Substitutions in a minibinder against SsrA-binding protein

The target was SsrA-binding protein from Leptospiraceae, a partner of the tmRNA that rescues stalled bacterial ribosomes. Its site was a patch of strands bearing hydrophobic side chains, bordered by loops and many lysines. An 87-residue minibinder lay across it with its second and third helices.

Target sequence: MANKKEEPGHSPLVNKKAKFNFELVSFIEAGIVLSGSEVKSLREKKGNLTDAFAKIKNGEVFLENFSITPYKNGGYVNHPEIRPRKLLLHKKEIEKLERQVKEKGLVLVATKVYFKNNLRVKVEIAVGKPKKIHDKRDDMQKKDAQQEIARALKSSNRYE

Starting binder: DEEEEEEEEEEEEEGEDPEDEEEFQRIMQRLFKRLMRRISRVDRRAEENADRRDRRLQRRYYRRKRRLYRRFFRRMERLRRRLARNQ

Co-folded model of the target and the binder:
Amino acid sequence: MANKKEEPGHSPLVNKKAKFNFELVSFIEAGIVLSGSEVKSLREKKGNLTDAFAKIKNGEVFLENFSITPYKNGGYVNHPEIRPRKLLLHKKEIEKLERQVKEKGLVLVATKVYFKNNLRVKVEIAVGKPKKIHDKRDDMQKKDAQQEIARALKSSNRYE
Amino acid sequence: DEEEEEEEEEEEEEGEDPEDEEEFQRIMQRLFKRLMRRISRVDRRAEENADRRDRRLQRRYYRRKRRLYRRFFRRMERLRRRLARNQ
Repeated sequence: MANKKEEPGHSPLVNKKAKFNFELVSFIEAGIVLSGSEVKSLREKKGNLTDAFAKIKNGEVFLENFSITPYKNGGYVNHPEIRPRKLLLHKKEIEKLERQVKEKGLVLVATKVYFKNNLRVKVEIAVGKPKKIHDKRDDMQKKDAQQEIARALKSSNRYE
Repeated sequence: DEEEEEEEEEEEEEGEDPEDEEEFQRIMQRLFKRLMRRISRVDRRAEENADRRDRRLQRRYYRRKRRLYRRFFRRMERLRRRLARNQ
């Protein structure tokens, strides 16, 4: 009597362009601070992650360019459709991300937003860098560099 | 206001054609840092004006941020194409 599974669509909102534009090397799940009306809009999948990034400011992480369509029945107290939204991460995770951004020039890209256990909204953040044009050429350059290093080590022949 | 900031960003774009993949990565890292700095300035102004509840002004900040992001991605694709042609 209960084959009504076809409508509960809670598939994540996905940043489909992230994979094409960036080489994504690691992923972190974060909480996100939202108003009740924003949560209601996201349950209706009325959000857009295209081109969303995370930025770090004063030891806190904020999601940028994440648009959430105002909830129709939420009245006139809705927040701006796009505003910085604070992400909830452990302090050690924030410190690691800050080092990766400042020292290695990596970017923080939001890859998806979803309801964990159908209750809390989570954001998957990826650490990445702009995608290289030719990965195979990069591999060849690595090989050449390794050969040059080996050759130089033989030439130096220093022992101290 | 938005037009003036776009002009500043375009000046940096004019200055570089990457010759190899390493140079492309350096250019993109610099452009991304600049993008984040400009986004932070827009966010600061939006926060300063949030208490006024000015919907038109908040929509202007929204459009400004969208333009900054779109230009960053267009610039990335443009630089990729130029690098591929030089190869």

All structures and effects on binding here were computed predictions, and none was measured. Each variant was compared with the parent sequence, the best design up to that point. Substitutions always refer to the binder.

The first variant paired p.Glu21Ser with p.Gln87Arg, and predicted binding moved in neither direction. Glu21, in the second helix, had only grazed the target, while serine packed against target Lys132. At the binder's tip, arginine gave up the hydrogen bond from Gln87 to target Arg137. The small changes may have cancelled, and the parent sequence stayed.

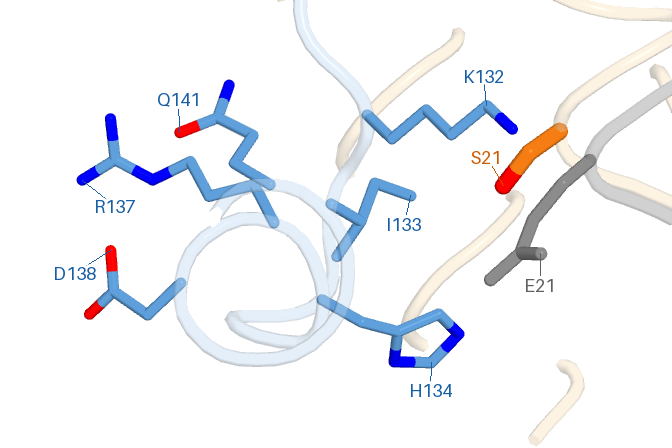
Position 21 in p.Glu21Ser near target Lys132 and Ile133, with the old side chain gray, the new one orange and target residues blue. Here and below, any dashes link polar atoms that lie close in one sampled model; some don't hold up in repeat predictions, and the text doesn't count them.

The combination of p.Glu21Thr, p.Ile39Leu and p.Gln87Leu was a step backward in predicted binding, with no reliable placement on the target. Ile39 had rested against target Glu64, and leucine branches differently. Leucine at 87 also could not make glutamine's side-chain hydrogen bond. No single cause could be isolated.

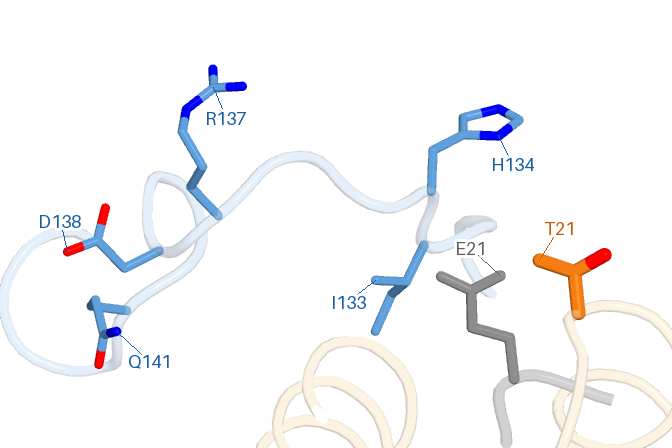
The p.Glu21Thr substitution with target Ile133, His134 and Gln141.

With p.Phe32Trp and p.Tyr62Trp, binding would probably be improved. Trp32, in the second helix, kept the packing on target Phe53 and Val107 and added a hydrogen bond to the backbone of target Leu106. Trp62, in the third, spread from target Ile82 onto Pro80, Arg83 and Pro84. Larger rings plausibly covered these surfaces more fully, and both entered the parent sequence.

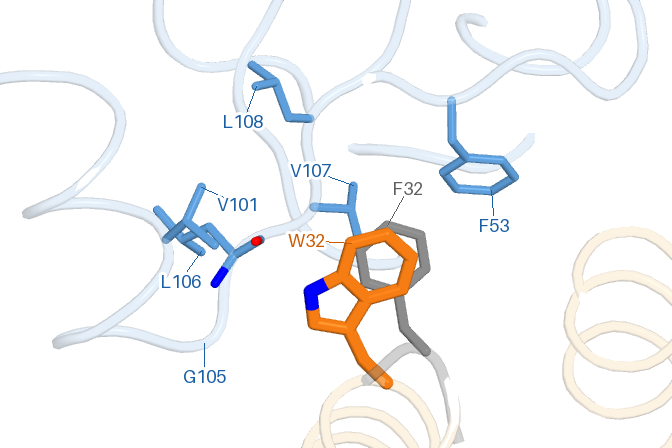
The p.Phe32Trp substitution with target Phe53, Leu106 and Val107.

For p.Ser40Pro with p.Glu47Tyr, predicted binding turned sharply downward, and no dependable complex emerged. Ser40 had hardly reached target Lys55, but proline tends to break a helix. Tyrosine also removed the charge that had paired Glu47 with target Lys57. Either could have contributed.

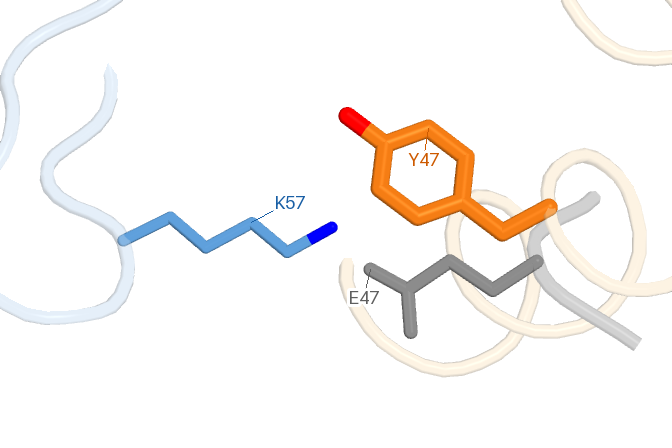
The p.Glu47Tyr substitution by target Lys57, with the variant laid onto the earlier design's pose.

Combining p.Glu21Gln and p.Gln29Asp was a large step backward in modelled binding and left the placement uncertain. In this parent sequence, Glu21 and Gln29 hydrogen-bonded to the backbone of target Ile133 and Lys104, respectively. Aspartate is shorter than glutamine and lacks its hydrogen-bond donor, which may have mattered, as may the charge lost at 21.

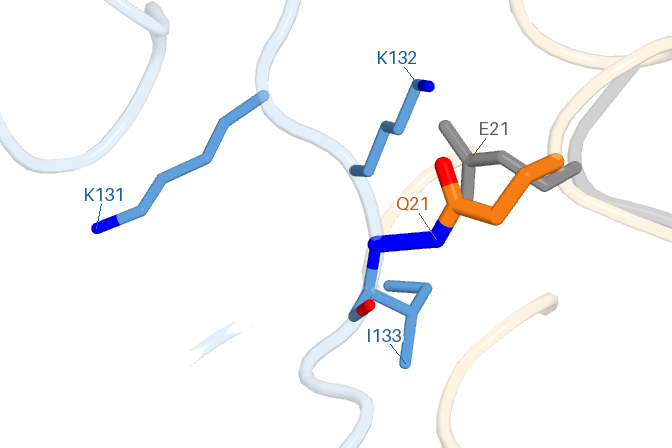
The p.Glu21Gln substitution with target Lys131, Lys132 and Ile133.

If p.Trp32Met, p.Lys65Arg and p.Arg80Leu were made, binding would probably be severely compromised. No trustworthy pose was found. The substitutions removed the ring on target Phe53 and Val107, altered the salt-bridge partner of target Glu64, and eliminated side-chain hydrogen bonds to target Asn21. Their effects could not be separated.

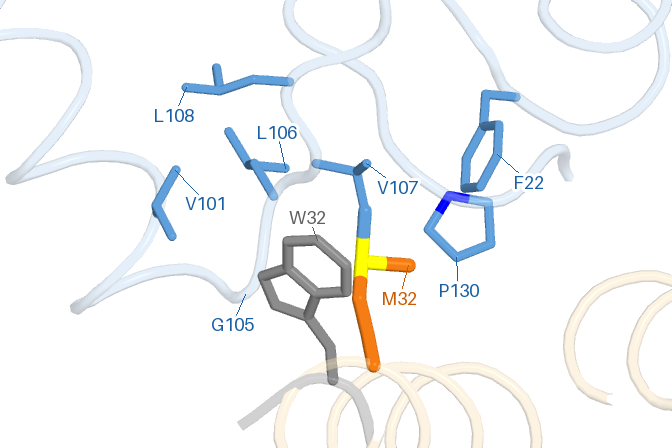
The p.Trp32Met substitution with target Leu106, Val107 and Pro130.

With p.Ser40Asp and p.Phe73Glu, the predicted direction was upward. Asp40 turned a marginal contact with target Lys55 into a salt bridge. In the third helix, Glu73 surrendered packing on target Asn21, Phe22 and Phe53 but paired with Lys17, despite lying near the acidic Asp51. Matching the target's lysines apparently outweighed the losses, and both substitutions were kept.

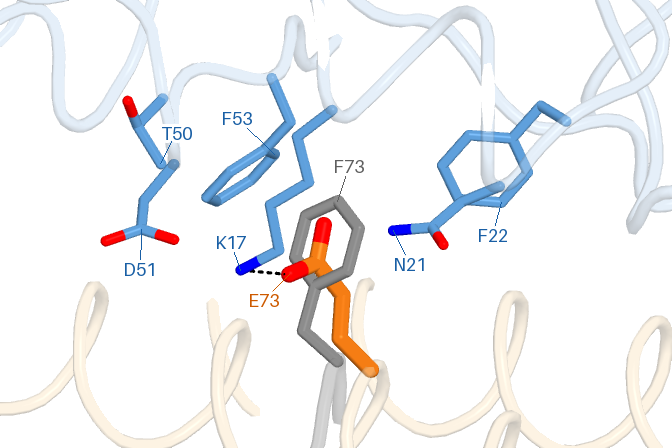
The p.Phe73Glu substitution with target Lys17, Phe22, Asp51 and Phe53.

The pair p.Gln29Ser and p.Ile39Trp was predicted to bind less well than the parent sequence. Serine lost the hydrogen bond to the backbone of target Lys104. Trp39 reached beyond target Phe53 and Lys55 to Glu64 and Asn65, but the binder shifted and its Lys65 lost the salt bridge to target Glu64. The ring may have been too bulky there.

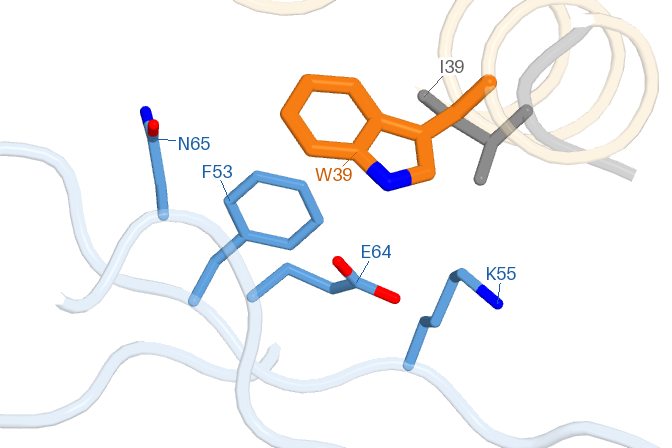
The p.Ile39Trp substitution with target Phe53, Lys55, Glu64 and Asn65.

Introducing p.Gln25Trp and p.Arg80Glu would probably weaken binding greatly, and the modelled pose was unreliable. Gln25 had hydrogen-bonded to the backbone of target Pro130, where tryptophan might not fit. Arg80 had bonded to the backbone of target Asn21 and Lys131, and glutamate reversed its charge.

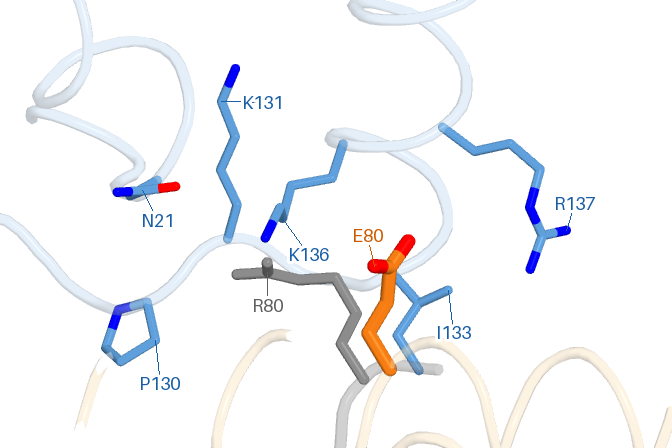
The p.Arg80Glu substitution with target Asn21, Lys131 and Lys136.

Pairing p.Arg59Glu with p.Arg80Glu sent predicted binding steeply downward. Position 59 had little contact with the target before or after. Glu80 lost arginine's backbone hydrogen bonds but replaced a repulsion from target Lys136 with a salt bridge, while binder Met36 and Ala84 lost some packing. These contacts did not readily explain so large a drop.

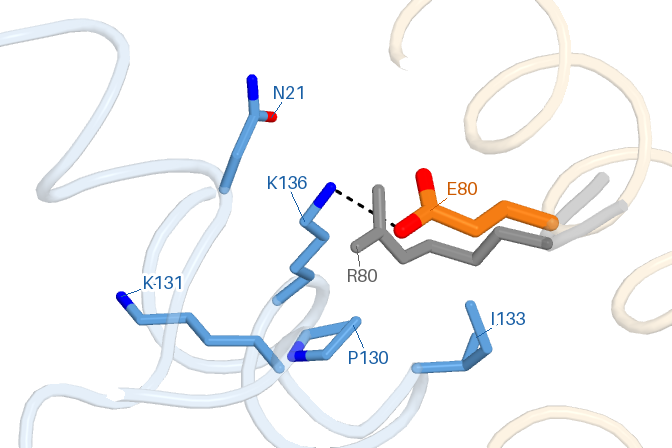
The p.Arg80Glu substitution with target Ile133 and Lys136.

In predicted binding, p.Arg66His with p.Arg80Ala was an improvement over the parent sequence. Arg66 had only brushed the target, whereas His66 hydrogen-bonded to target Asp51 and packed on it and Asn65. Ala80 abandoned arginine's hydrogen bonds, so these were evidently dispensable, and rested on target Lys132. Binder Glu21 and Phe24 also gained contacts with that lysine, suggesting that the loop had settled differently. Both substitutions were carried forward.

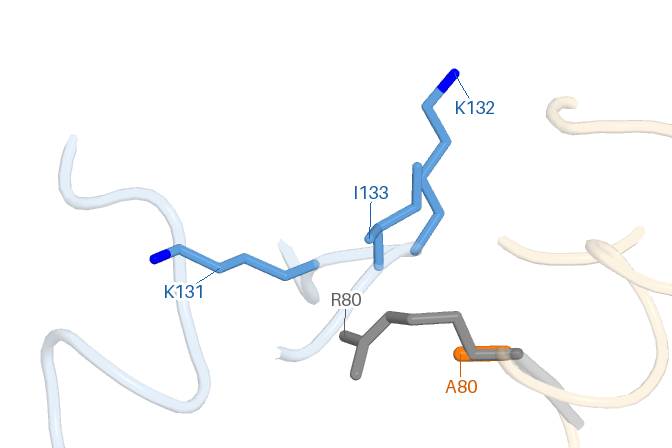
The p.Arg80Ala substitution with target Lys131, Lys132 and Ile133, the old binder laid onto the new pose.

Were p.Met28Lys and p.Met36Tyr made, binding would be expected to suffer badly. No convincing complex formed. Met28 had packed on target Pro130, and Met36 on target Phe53 and Lys55. A charge at the first position and a rigid ring at the second may have suited these contacts less than flexible, nonpolar methionine.

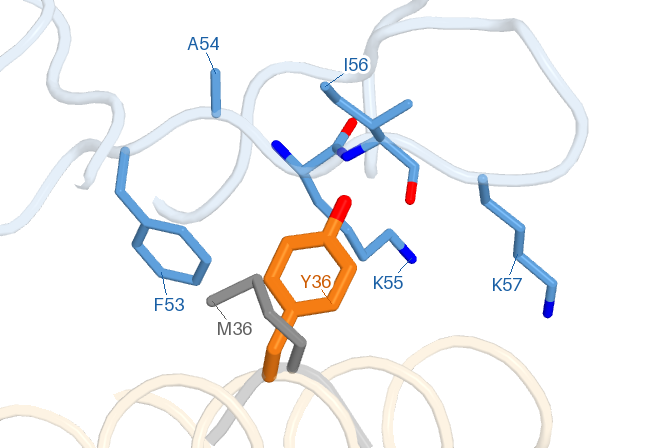
The p.Met36Tyr substitution by target Phe53 and Lys55, with the variant laid onto the earlier design's pose.

For p.Met28Trp with p.Lys65Asp, the computed direction was strongly downward. Trp28 added packing on target Phe22 and Val107, but the binder moved and its Glu21 lost the salt bridge to target Lys132. Asp65 put a negative charge beside target Glu64, where lysine had formed a salt bridge. Repulsion and crowding were both plausible causes.

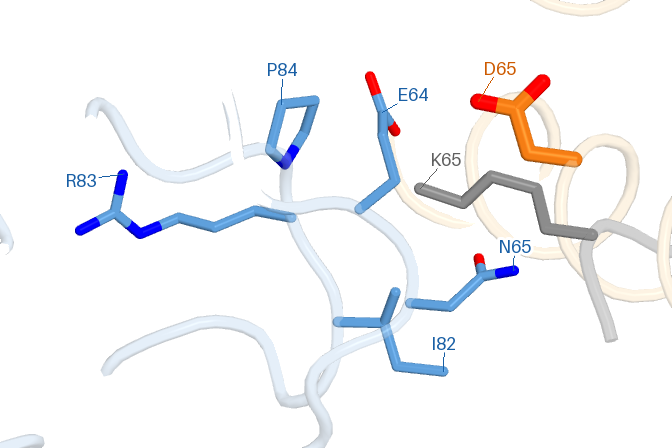
The p.Lys65Asp substitution with target Glu64 and Asn65.

Together, p.Glu21Trp and p.Tyr69Asn were a major setback in predicted binding, with no credible placement. Tryptophan could not keep the salt bridge to target Lys132, and asparagine was probably too small to cover target Asp51 and Phe53 as Tyr69 had.

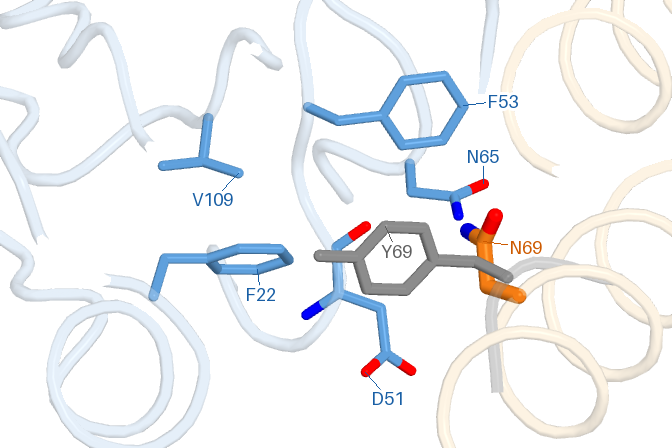
The p.Tyr69Asn substitution by target Asp51 and Phe53, with the variant laid onto the earlier design's pose.

With p.Lys65Val and p.Glu77Asn, binding would probably be compromised. Asn77 turned a faint contact with target Lys136 into a hydrogen bond, but Val65 scarcely reached target Glu64. Binder Glu21 and Arg70 also lost their salt bridges to target Lys132 and Asp51. One new hydrogen bond seemed poor compensation for the lost charge pairs.

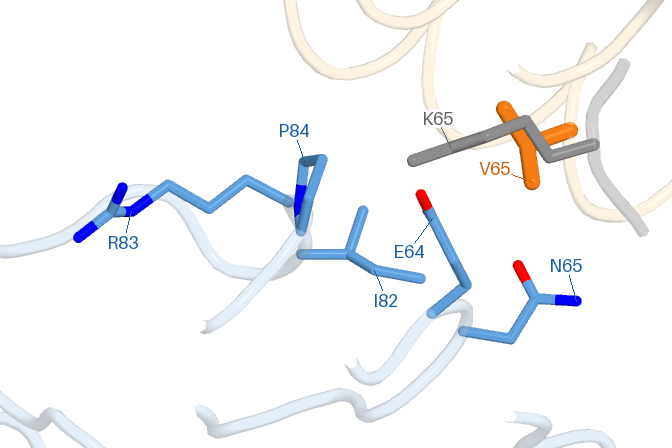
The p.Lys65Val substitution with target Glu64 and Asn65.

Under p.Asp43Phe and p.Leu83Gln, predicted binding fell steeply and the pose became doubtful. Leu83 had been only marginally in contact, whereas Asp43 had paired with target Lys55, despite the nearby Glu64. Placing a bulky nonpolar ring among those charges seemed the likelier cause.

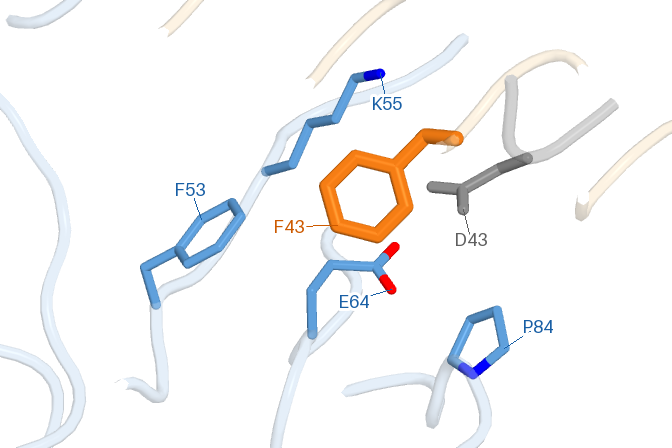
The p.Asp43Phe substitution with target Lys55, Glu64 and Pro84.

The set p.Phe24Tyr, p.Gln25Leu and p.Glu73Leu was a step forward in predicted binding. Tyr24 stayed on target Pro130 and traded other packing for a hydrogen bond to the backbone of target Lys131. Leu25 lost glutamine's hydrogen bond but packed on target Lys129 and Pro130. Leu73 gave up the salt bridge to target Lys17, escaped the repulsion from Asp51 and packed on Asn21 and Phe22. Better nonpolar coverage may explain the gain, and all three were kept.

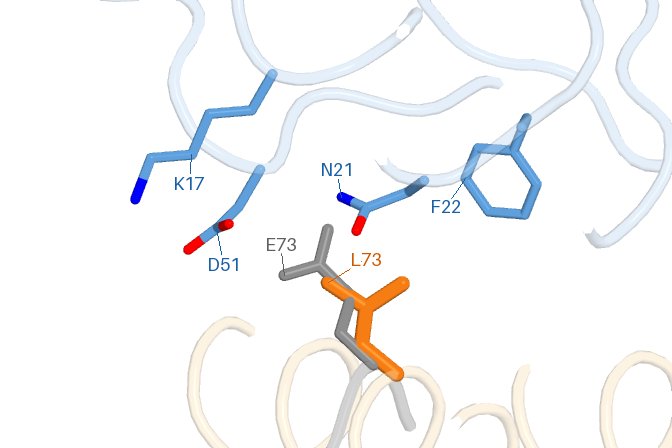
The p.Glu73Leu substitution with target Lys17, Asn21, Phe22 and Asp51.

That variant was the best overall, with a confidently modelled interface and far better predicted binding than the start. It carried p.Phe24Tyr, p.Gln25Leu, p.Phe32Trp, p.Ser40Asp, p.Tyr62Trp, p.Arg66His, p.Phe73Leu and p.Arg80Ala.

Final binder: DEEEEEEEEEEEEEGEDPEDEEEYLRIMQRLWKRLMRRIDRVDRRAEENADRRDRRLQRRYWRRKHRLYRRFLRRMERLARRLARNQ

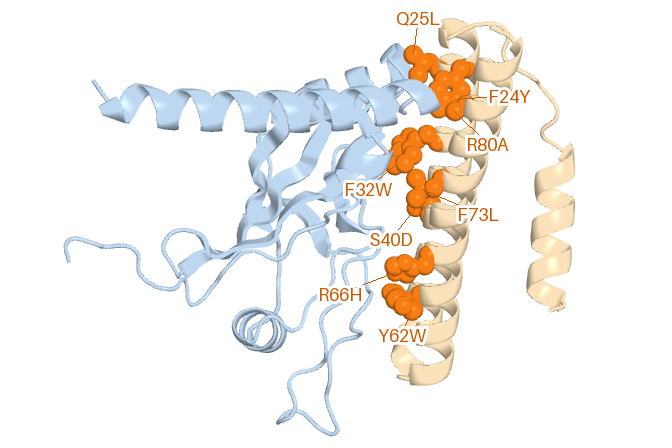
The final complex, with the target pale blue, the binder pale orange and side chains that differ from the start as orange spheres.

Although substitutions were never tested singly, the predictions favored a nonpolar center with matched charges around it. Binder Trp32, Met36, Ile39 and Tyr69 covered target Phe53. Binder Tyr24, Leu25 and Met28 met target Pro130, binder Phe72, Leu73 and Met76 met target Phe22, and binder Trp62 lay on target Ile82.

At the rim, the predictions favored acids at binder positions 21, 40 and 43, facing target Lys129, Lys132, Lys55 and Lys57. They also favored lysine at 65 opposite target Glu64, histidine at 66 and arginine at 70 beside target Asp51, glutamine at 29, and a small residue at 80. They disfavored variants with proline inside the second helix, large rings at 28, 36, 39 or 43, glutamate at 80, or loss of the ring at 32 or 69 or the positive charge at 65.